# A nanobody against a PadR family regulator

The starting design is a nanobody that grips a protruding loop on a PadR family transcriptional regulator from Bacillota, using all three CDRs. Every structure and binding change here is a computational prediction rather than an observation.

Target: MDSQLKRGILNICILQLLKQEDRYGYDIIKILQGLFPDTDESTIYAILRRLNKGGLTEVYYSEKSLGPQRKYYKIVEKGELYLKENIASWNEIVRIFHELEIM

Starting nanobody: QVKLEESGGGLVQAGGSLRLSCAASERNYRIYAMAWFRQAPGAEREFVAVIDWIDGSTYYADSVKGRFTISRDNAKVTVYLQMNNLKREDTAVYFCAVEAASRGRKTPTPEIYWGQGTQVTVSS

Predicted structure:
């Protein structure tokens, strides 16, 4: 899969997972590697860092923890708008693919 | 609320072994970690071992490293503590703990839930 296409898909997937609930980094890693087995941790962490730097997510640390504190990722309003727009774009791509009989 | 059921405690001779079990009965909760703590008479409750429920990483108190092994069965939502080469100073009530949060909440608020404890007595 092309690296730019894969990154765009992973952005949507990560933001969708965070829309469902705040998650720590390894939780996201395990879920995405189940769906995209050829994707390494460094790729996913790089995307998480970019999303945060872009103001689409926030991070916080667990206050109550039985072990080391966990770094949680949280989608924020700007990230939810970005996700909504990108889902709409993907749905348009699917519609076009159906019309052209690609799918 | 998460409920914990501990088992496997008892009386054992020094140098012996015991295996503790703790099953979490959960209703709409996500488990983040499970751990064992212990409390000897007149002492504060102290950390023994923890296992992260997602990545499976484990951490141990220095006093038990090399002798105790924490493990899990995800399907049964059960944590185990294999205790080998037991010493008299291991005598304590052993408590299971779970770090868990209600499912369906966008911002998880994990809490620590405790079992009632199981007695481990190491005789000479």
């Amino acid at each position: 899969m092309d690296s730019q296409l894969k990154r765009g898909i992973l952005n949507i997937c990560i933001l969708q997972l965070l829309k469902q609930e705040d998650r720590y980094g390894y939780d996201i890693i395990k879920i995405l590697q189940g769906l995209f087995p050829d994707t390494d941790e460094s790729t996913i962490y790089a995307i998480l860092r970019r999303l945060n730097k872009g103001g689409l997510t926030e991070v916080y640390y667990s206050e109550k923890s039985l072990g080391p504190q966990r770094k949680y990722y949280k989608i924020v309003e700007k990230g939810e708008l970005y996700l909504k727009e990108n889902i709409a774009s993907w749905n348009e791509i699917v519609r076009i693919f159906h019309e052209l009989e690609i799918m | 609320q998460v409920k914990l059921e501990e088992s496997g405690g008892g009386l054992v001779q020094a140098g012996g072994s015991l295996r503790l079990s703790c099953a979490a009965s959960e209703r709409n909760y996500r488990i983040y970690a499970m751990a064992w703590f212990r409390q000897a008479p007149g002492a504060e409750r102290e950390f023994v071992a923890v296992i992260d429920w997602i990545d499976g990483s484990t951490y141990y108190a220095d006093s038990v490293k090399g002798r105790f092994t924490i493990s899990r069965d995800n399907a049964k939502v059960t944590v185990y503590l294999q205790m080998n080469n037991l010493k008299r100073e291991d005598t304590a009530v052993y408590f299971c703990a779970v770090e868990a949060a209600s499912r369906g909440r966008k911002t998880p608020t994990p809490e620590i839930y405790w079992g009632q404890g199981t007695q481990v007595t190491v005789s000479s």

Numbering runs sequentially along each chain, not by an antibody scheme. The target's L66 sits among the binder's A33, A35, F37, V50, A97, E99 and I112. Beside it, the target's R70 pairs with the binder's D52 and E99. CDR2 lies against the target's Y24 and Y26, while CDR3 reaches its D22.

Each step makes substitutions in the parent, the most favorable design up to that point, and is compared with it.

## CDR2 and CDR3 contacts

Problem: In step 1, D55N alters a CDR2 residue resting against the target's Y26. Is the variant predicted to bind worse?

Solution: No, about equally, so the parent stays. N55 keeps the contact, suggesting that it needs no negative charge.

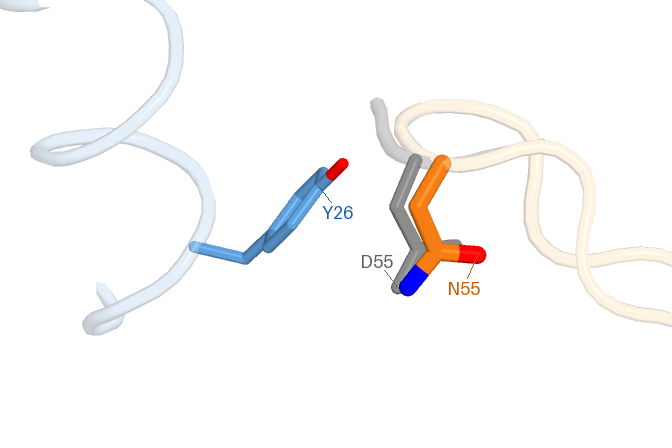
D55N beside the target's Y26, with the old side chain gray, the new one orange and target residues blue. The close-ups each come from a single predicted structure, whose polar contacts are dashed; some don't hold up in repeat predictions, and the text doesn't count them.

Problem: Step 2 is M34Y/E99A/P108S. M34 grazes the target's L66, E99 holds its L66 and R70, and P108 touches its D22. Does predicted affinity fall or rise?

Solution: It falls sharply, and no reliable binding pose emerges. Alanine cannot supply E99's polar bonds, though all three substitutions are suspects.

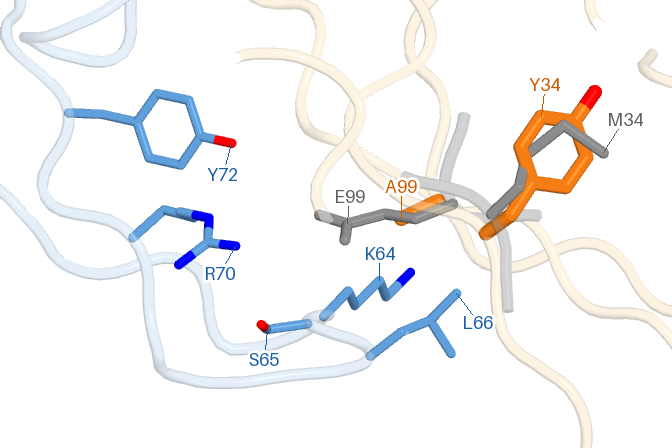
E99A and M34Y near the target's S65, L66 and R70.

Problem: Step 3 is E99V alone. E99 lies against the target's L66, hydrogen-bonds to its backbone and forms a salt bridge with R70. Does this compromise modelled recognition?

Solution: Yes, severely, leaving the placement uncertain. Valine, like alanine, lacks the carboxylate that probably fastens the target's loop.

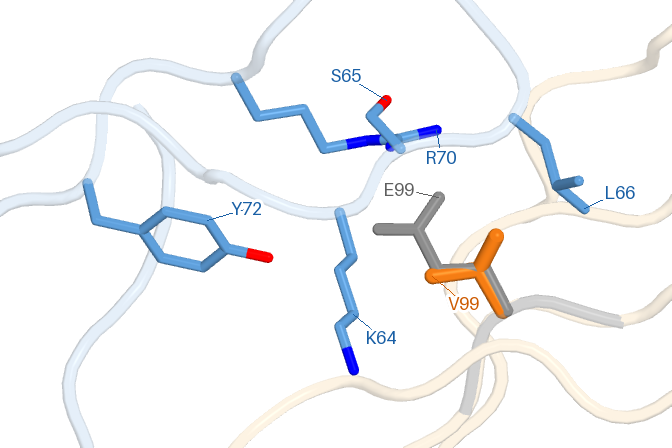
E99V, overlaid on the parent's pose, near the target's L66 and R70.

Problem: Step 4 is K106R/T107D. K106 touches the target's K19 and binds its D22 through backbone and charge; T107 also hydrogen-bonds to D22. Is binding expected to worsen?

Solution: Yes, greatly, with no dependable pose. An aspartate beside the target's D22 may be repelled, although the bulkier arginine could contribute.

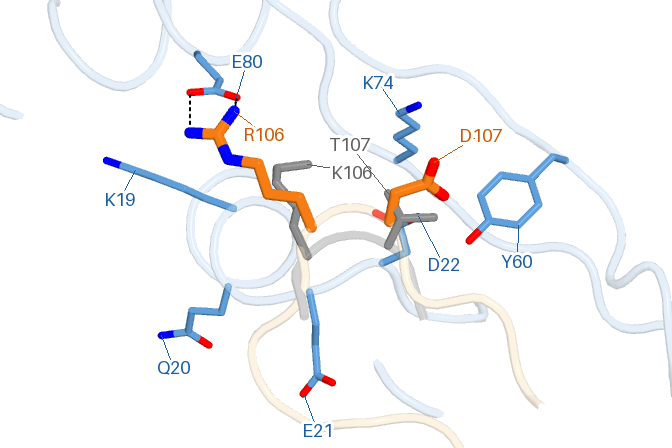
K106R and T107D near the target's K19, E21 and D22.

## CDR2 and the target's Y24, Y26 and R70

Problem: Step 5, D52V, replaces a CDR2 residue that forms a salt bridge with the target's R70. Is affinity predicted to be lost or gained?

Solution: Gained, and this becomes the parent. V52 only brushes the target's P68. The binder's R30, V50 and I54 gain contacts with the target's Y24, G67 and K30 respectively, while Y32 loses its backbone bond to R70 and E111 its bridge to K64. Perhaps the short aspartate pairs with R70 only at a cost to the surrounding fit.

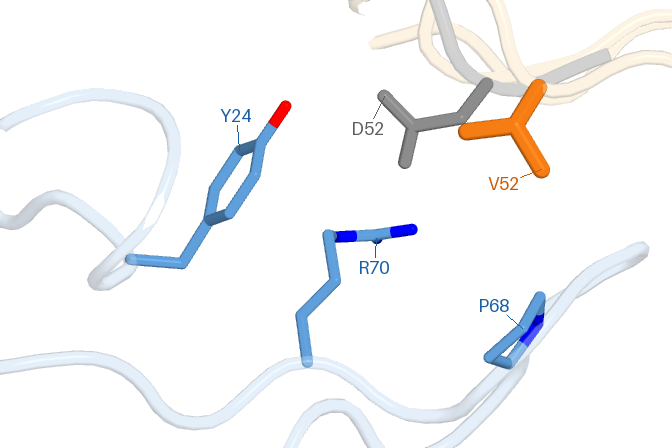
D52V near the target's Y24, P68 and R70.

Problem: Step 6 is R30P/I54V/P108G. R30 bonds to the target's Y24 and D27, I54 meets its Y24, Y26 and K30, and P108 its E21, D22 and Y72. Does predicted recognition suffer?

Solution: Yes, badly, and the model cannot settle on a pose. Lost polar bonds, reduced hydrophobic contact and a looser CDR3 could each matter.

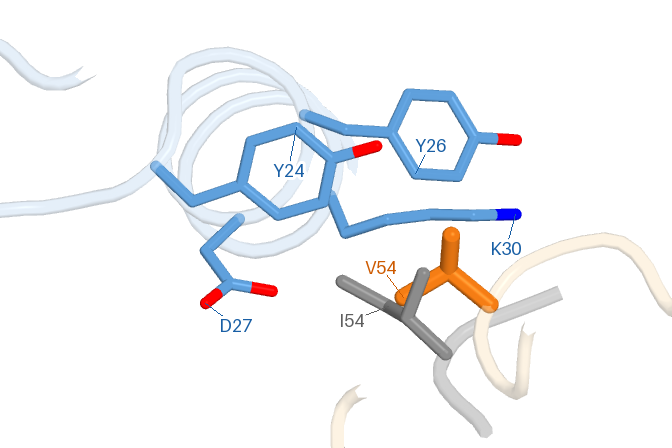
I54V beside the target's Y24, Y26 and K30.

Problem: Step 7 is I54F/T107N. I54 nestles against the target's Y24, Y26 and K30, and T107 hydrogen-bonds to its D22. Will modelled binding be worse?

Solution: Yes, much worse. F54 keeps the tyrosines but loses K30, N107 makes only glancing contacts, and the binder's R30 loses its bond to Y24. Either substitution could disturb the fit.

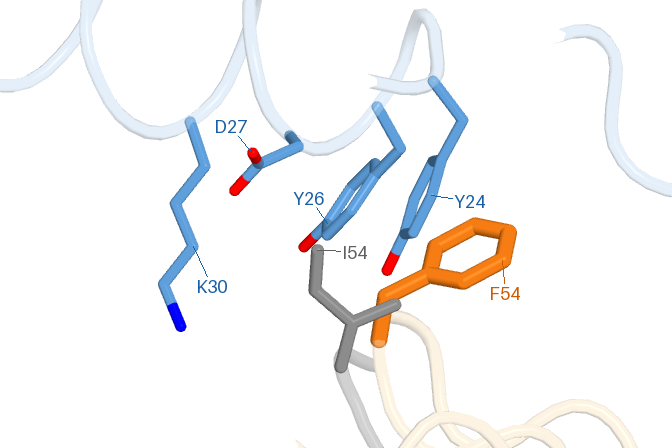
I54F beside the target's Y24, Y26 and K30.

Problem: Step 8 is V52D/I54F/T109V. V52 skims the target's P68, I54 meets its Y24, Y26 and K30, and T109 has no lasting contact. Which way does predicted affinity move?

Solution: Steeply down. D52 restores the bridge to the target's R70, but F54 again misses K30. Two losses involving I54F cast suspicion on the ring without isolating it.

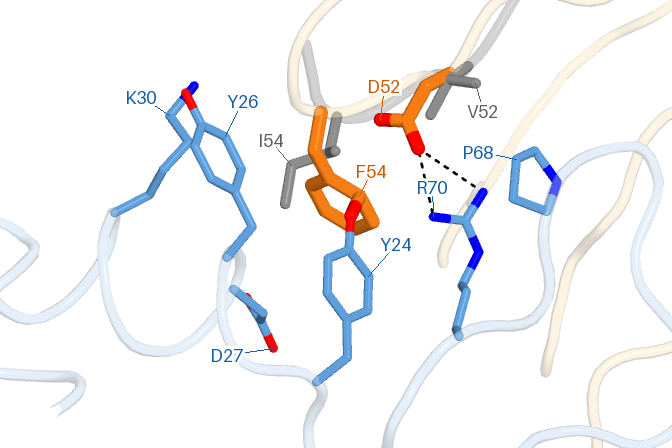
I54F and V52D near the target's Y26, K30 and R70.

Problem: Step 9 is V52E/R105H. V52 lightly touches the target's P68, and R105 its E21. Is recognition compromised in the model?

Solution: No, it improves, making this the parent. E52 forms a salt bridge with the target's R70, while H105 remains marginal. The binder's D55 gains a hydrogen bond to Y26, and E111 and I112 engage K64, though V50 leaves G67. Glutamate's extra length may reach R70 more comfortably than aspartate, but R105H could share the credit.

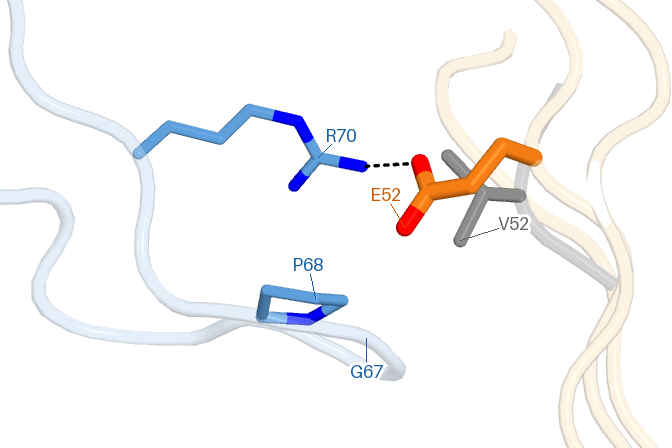
V52E near the target's G67, P68 and R70.

## CDR3 and the target's D22 and Y72

Problem: Step 10 is Y32E/K106P/P108M. Y32 leans on the target's Y24 and R70, K106 binds its L18, K19 and D22, and P108 meets D22 and Y72. Is weaker binding predicted?

Solution: Yes, far weaker, without a trustworthy pose. Proline has neither lysine's charge nor a backbone NH, so it plausibly breaks the hold on D22; the other substitutions may add damage.

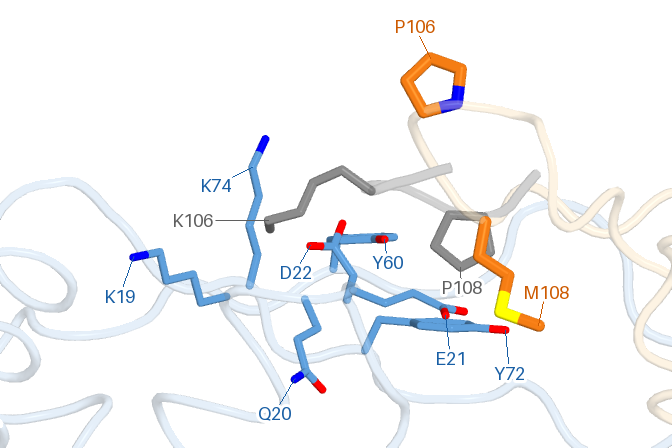
K106P and P108M, overlaid on the parent's pose, near the target's K19, D22 and Y72.

Problem: Step 11 is S102Y/T109V/P110H. S102 and T109 lack persistent contacts, and P110 just reaches the target's K64 and Y72. Does the variant lose or gain predicted affinity?

Solution: It gains, and takes over as parent. H110 lies against the target's Y72 and hydrogen-bonds to it, as a polar ring can. That is the likeliest explanation, although Y102 and V109, still without steady contacts, could influence the loop's shape.

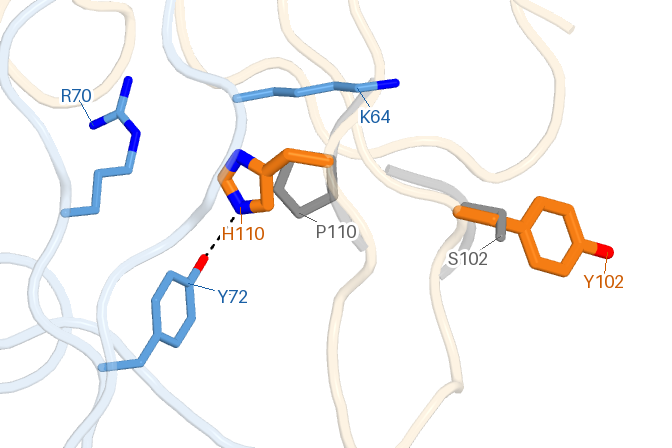
P110H and S102Y with the target's K64, R70 and Y72.

Problem: Step 12 is R30G/I54Y/I112F. R30 pairs with the target's D27 near the like-charged R23, I54 touches its Y26 and K30, and I112 its K64 and L66. Is modelled recognition impaired?

Solution: Yes, heavily. G30 loses contact, Y54 trades the target's K30 for Y24, and F112 adds S65. The binder's Y32 gains a hydrogen bond, but E99 and T107 lose theirs to S65 and D22. The larger rings may displace their neighbors.

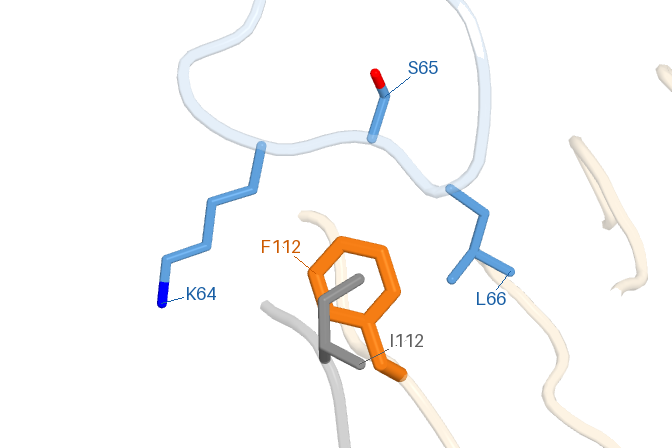
I112F beside the target's K64, S65 and L66.

Problem: Step 13 is E52D/H110E. E52 pairs with the target's R70, and H110 rests against and bonds to its Y72. Should we expect worse binding?

Solution: Yes, the prediction is much worse. Both new residues keep those interactions, so the immediate contacts explain little. Elsewhere, the binder's I54 loses the target's K30, and E99 and K106 each lose a hydrogen bond, hinting at a shifted fit.

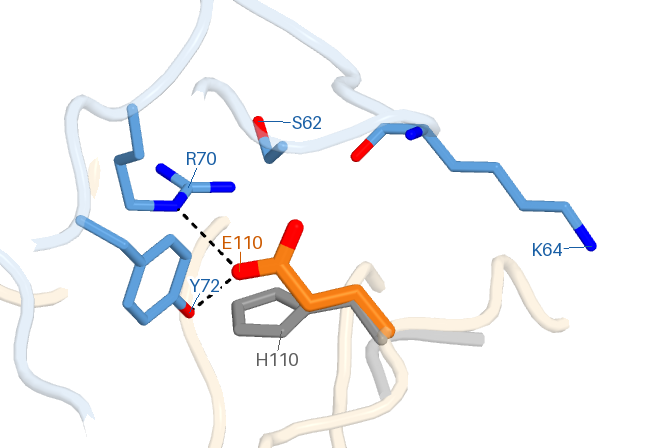
H110E near the target's K64, R70 and Y72.

## Around the target's L66

Problem: Step 14 is Y32K/Y59H/A97Y. Y32 contacts the target's Y24 and R70, Y59 its P68, and A97 its L66. Does computed affinity drop or climb?

Solution: It drops a long way, and the pose is unresolved. Tyrosine may crowd the L66 pocket and lysine may repel R70, but the effects cannot be separated.

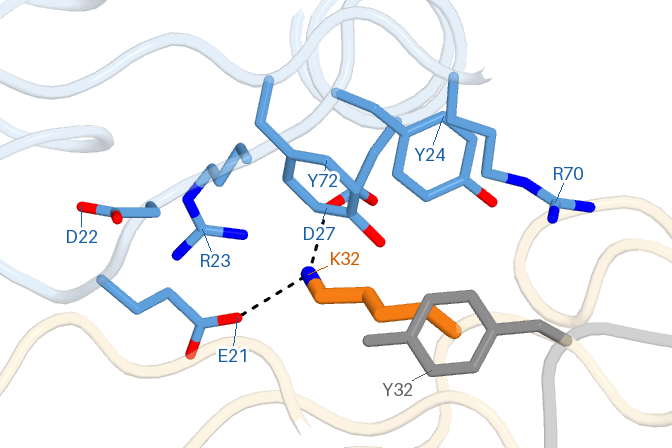
Y32K near the target's R23, Y24 and R70.

Problem: Step 15, V98I, enlarges a CDR3 residue that hardly reaches the target's L66. Does it compromise predicted recognition?

Solution: No, recognition is essentially unaffected, and the parent stays. I98 is equally peripheral, so its extra carbon probably adds nothing to the interface.

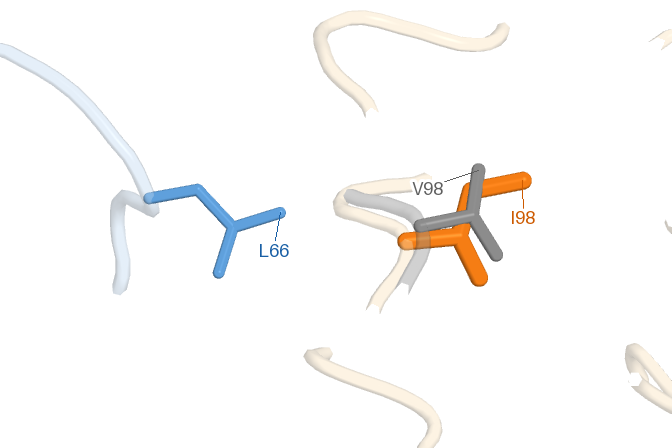
V98I near the target's L66.

Problem: Step 16, A35L, changes a small residue directly against the target's L66. Is the variant predicted to bind worse?

Solution: Yes, far worse, and no convincing pose remains. Leucine probably fills space that the target's own leucine needs.

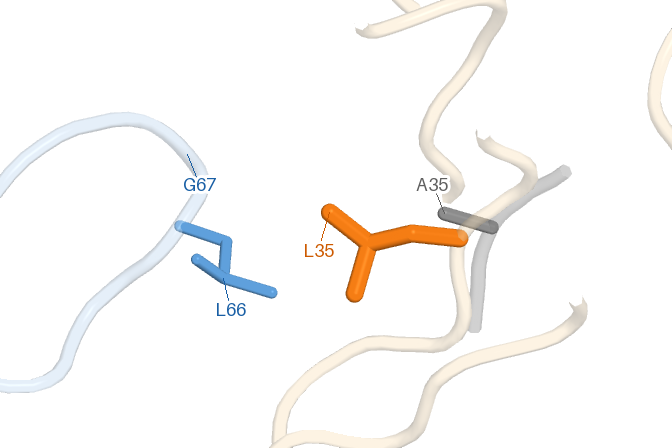
A35L beside the target's L66 and G67.

Problem: Step 17 is E52Q/D55G/I112T. E52 bridges to the target's R70, D55 touches its Y26, and I112 its K64 and L66. Is predicted affinity lost or gained?

Solution: Much is lost. Q52 hydrogen-bonds to R70 and the L66 backbone, but G55 and T112 scarcely touch the target, and the binder's A33 and A97 lose L66. A loosened pocket may be responsible.

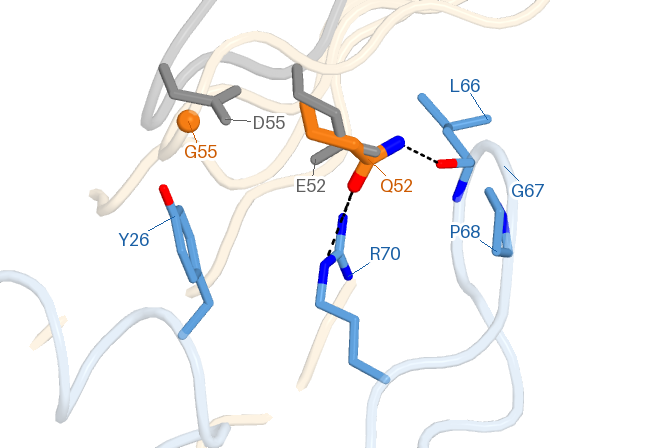
E52Q and D55G near the target's Y26, L66 and R70.

Problem: Step 18 is R103I/T107V/P108R. R103 has no stable contact, T107 hydrogen-bonds to the target's D22, and P108 lies against its D22 and Y72. Does modelled recognition suffer?

Solution: Yes, greatly. V107 meets the target's Y60, and R108 engages E21, Y60 and Y72, but both give up D22, and the binder's K106 loses its bond to L18. The new contacts apparently cannot replace the old ones.

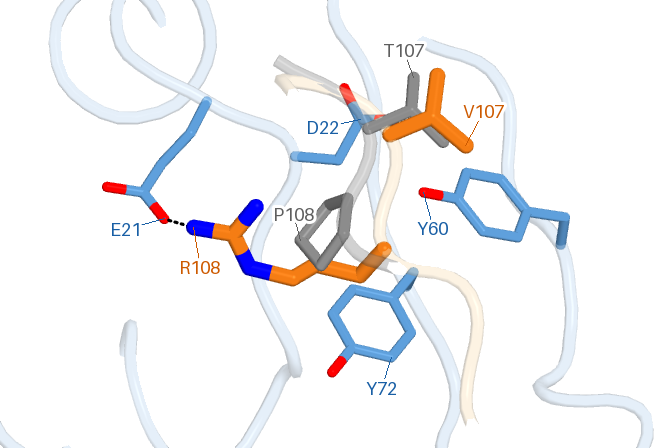
P108R and T107V near the target's E21, D22, Y60 and Y72.

## The whole interface

The best design comes from step 11 and carries D52E/S102Y/R105H/T109V/P110H. It is predicted to bind far better than the start, with a confidently modelled interface.

Final nanobody: QVKLEESGGGLVQAGGSLRLSCAASERNYRIYAMAWFRQAPGAEREFVAVIEWIDGSTYYADSVKGRFTISRDNAKVTVYLQMNNLKREDTAVYFCAVEAAYRGHKTPVHEIYWGQGTQVTVSS

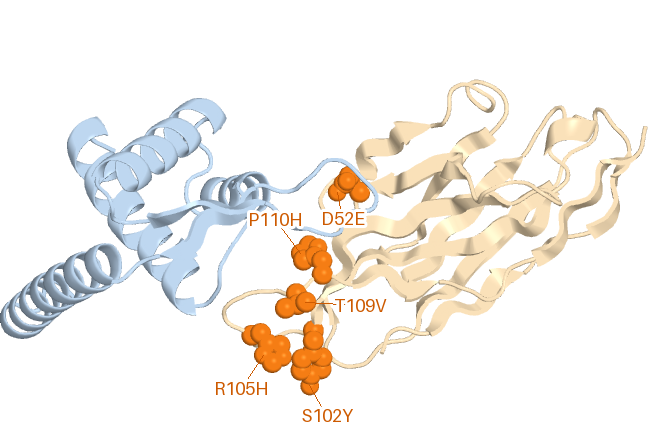
The final complex, with the target pale blue, the binder pale orange and side chains that differ from the start as orange spheres.

The predictions favor a snug hydrophobic pocket for the target's L66, with small residues at binder positions 35 and probably 97, lined by A33, F37, V50 and I112. They favor E99 to hold that loop's backbone and the target's R70. At position 52, valine outdoes aspartate and glutamate features in the best design, so a salt bridge alone is no guarantee.

Evidence from combined substitutions is less certain, but supports the binder's I54 against the target's Y26 and K30, its K106, T107 and P108 around the target's D22, and a polar ring at 110 against the target's Y72. Binder positions 55 and 98 tolerate conservative changes. The predictions discourage crowding the pocket, removing the carboxylate at 99, placing aromatic rings at 54 and trading away the bonds to the target's D22.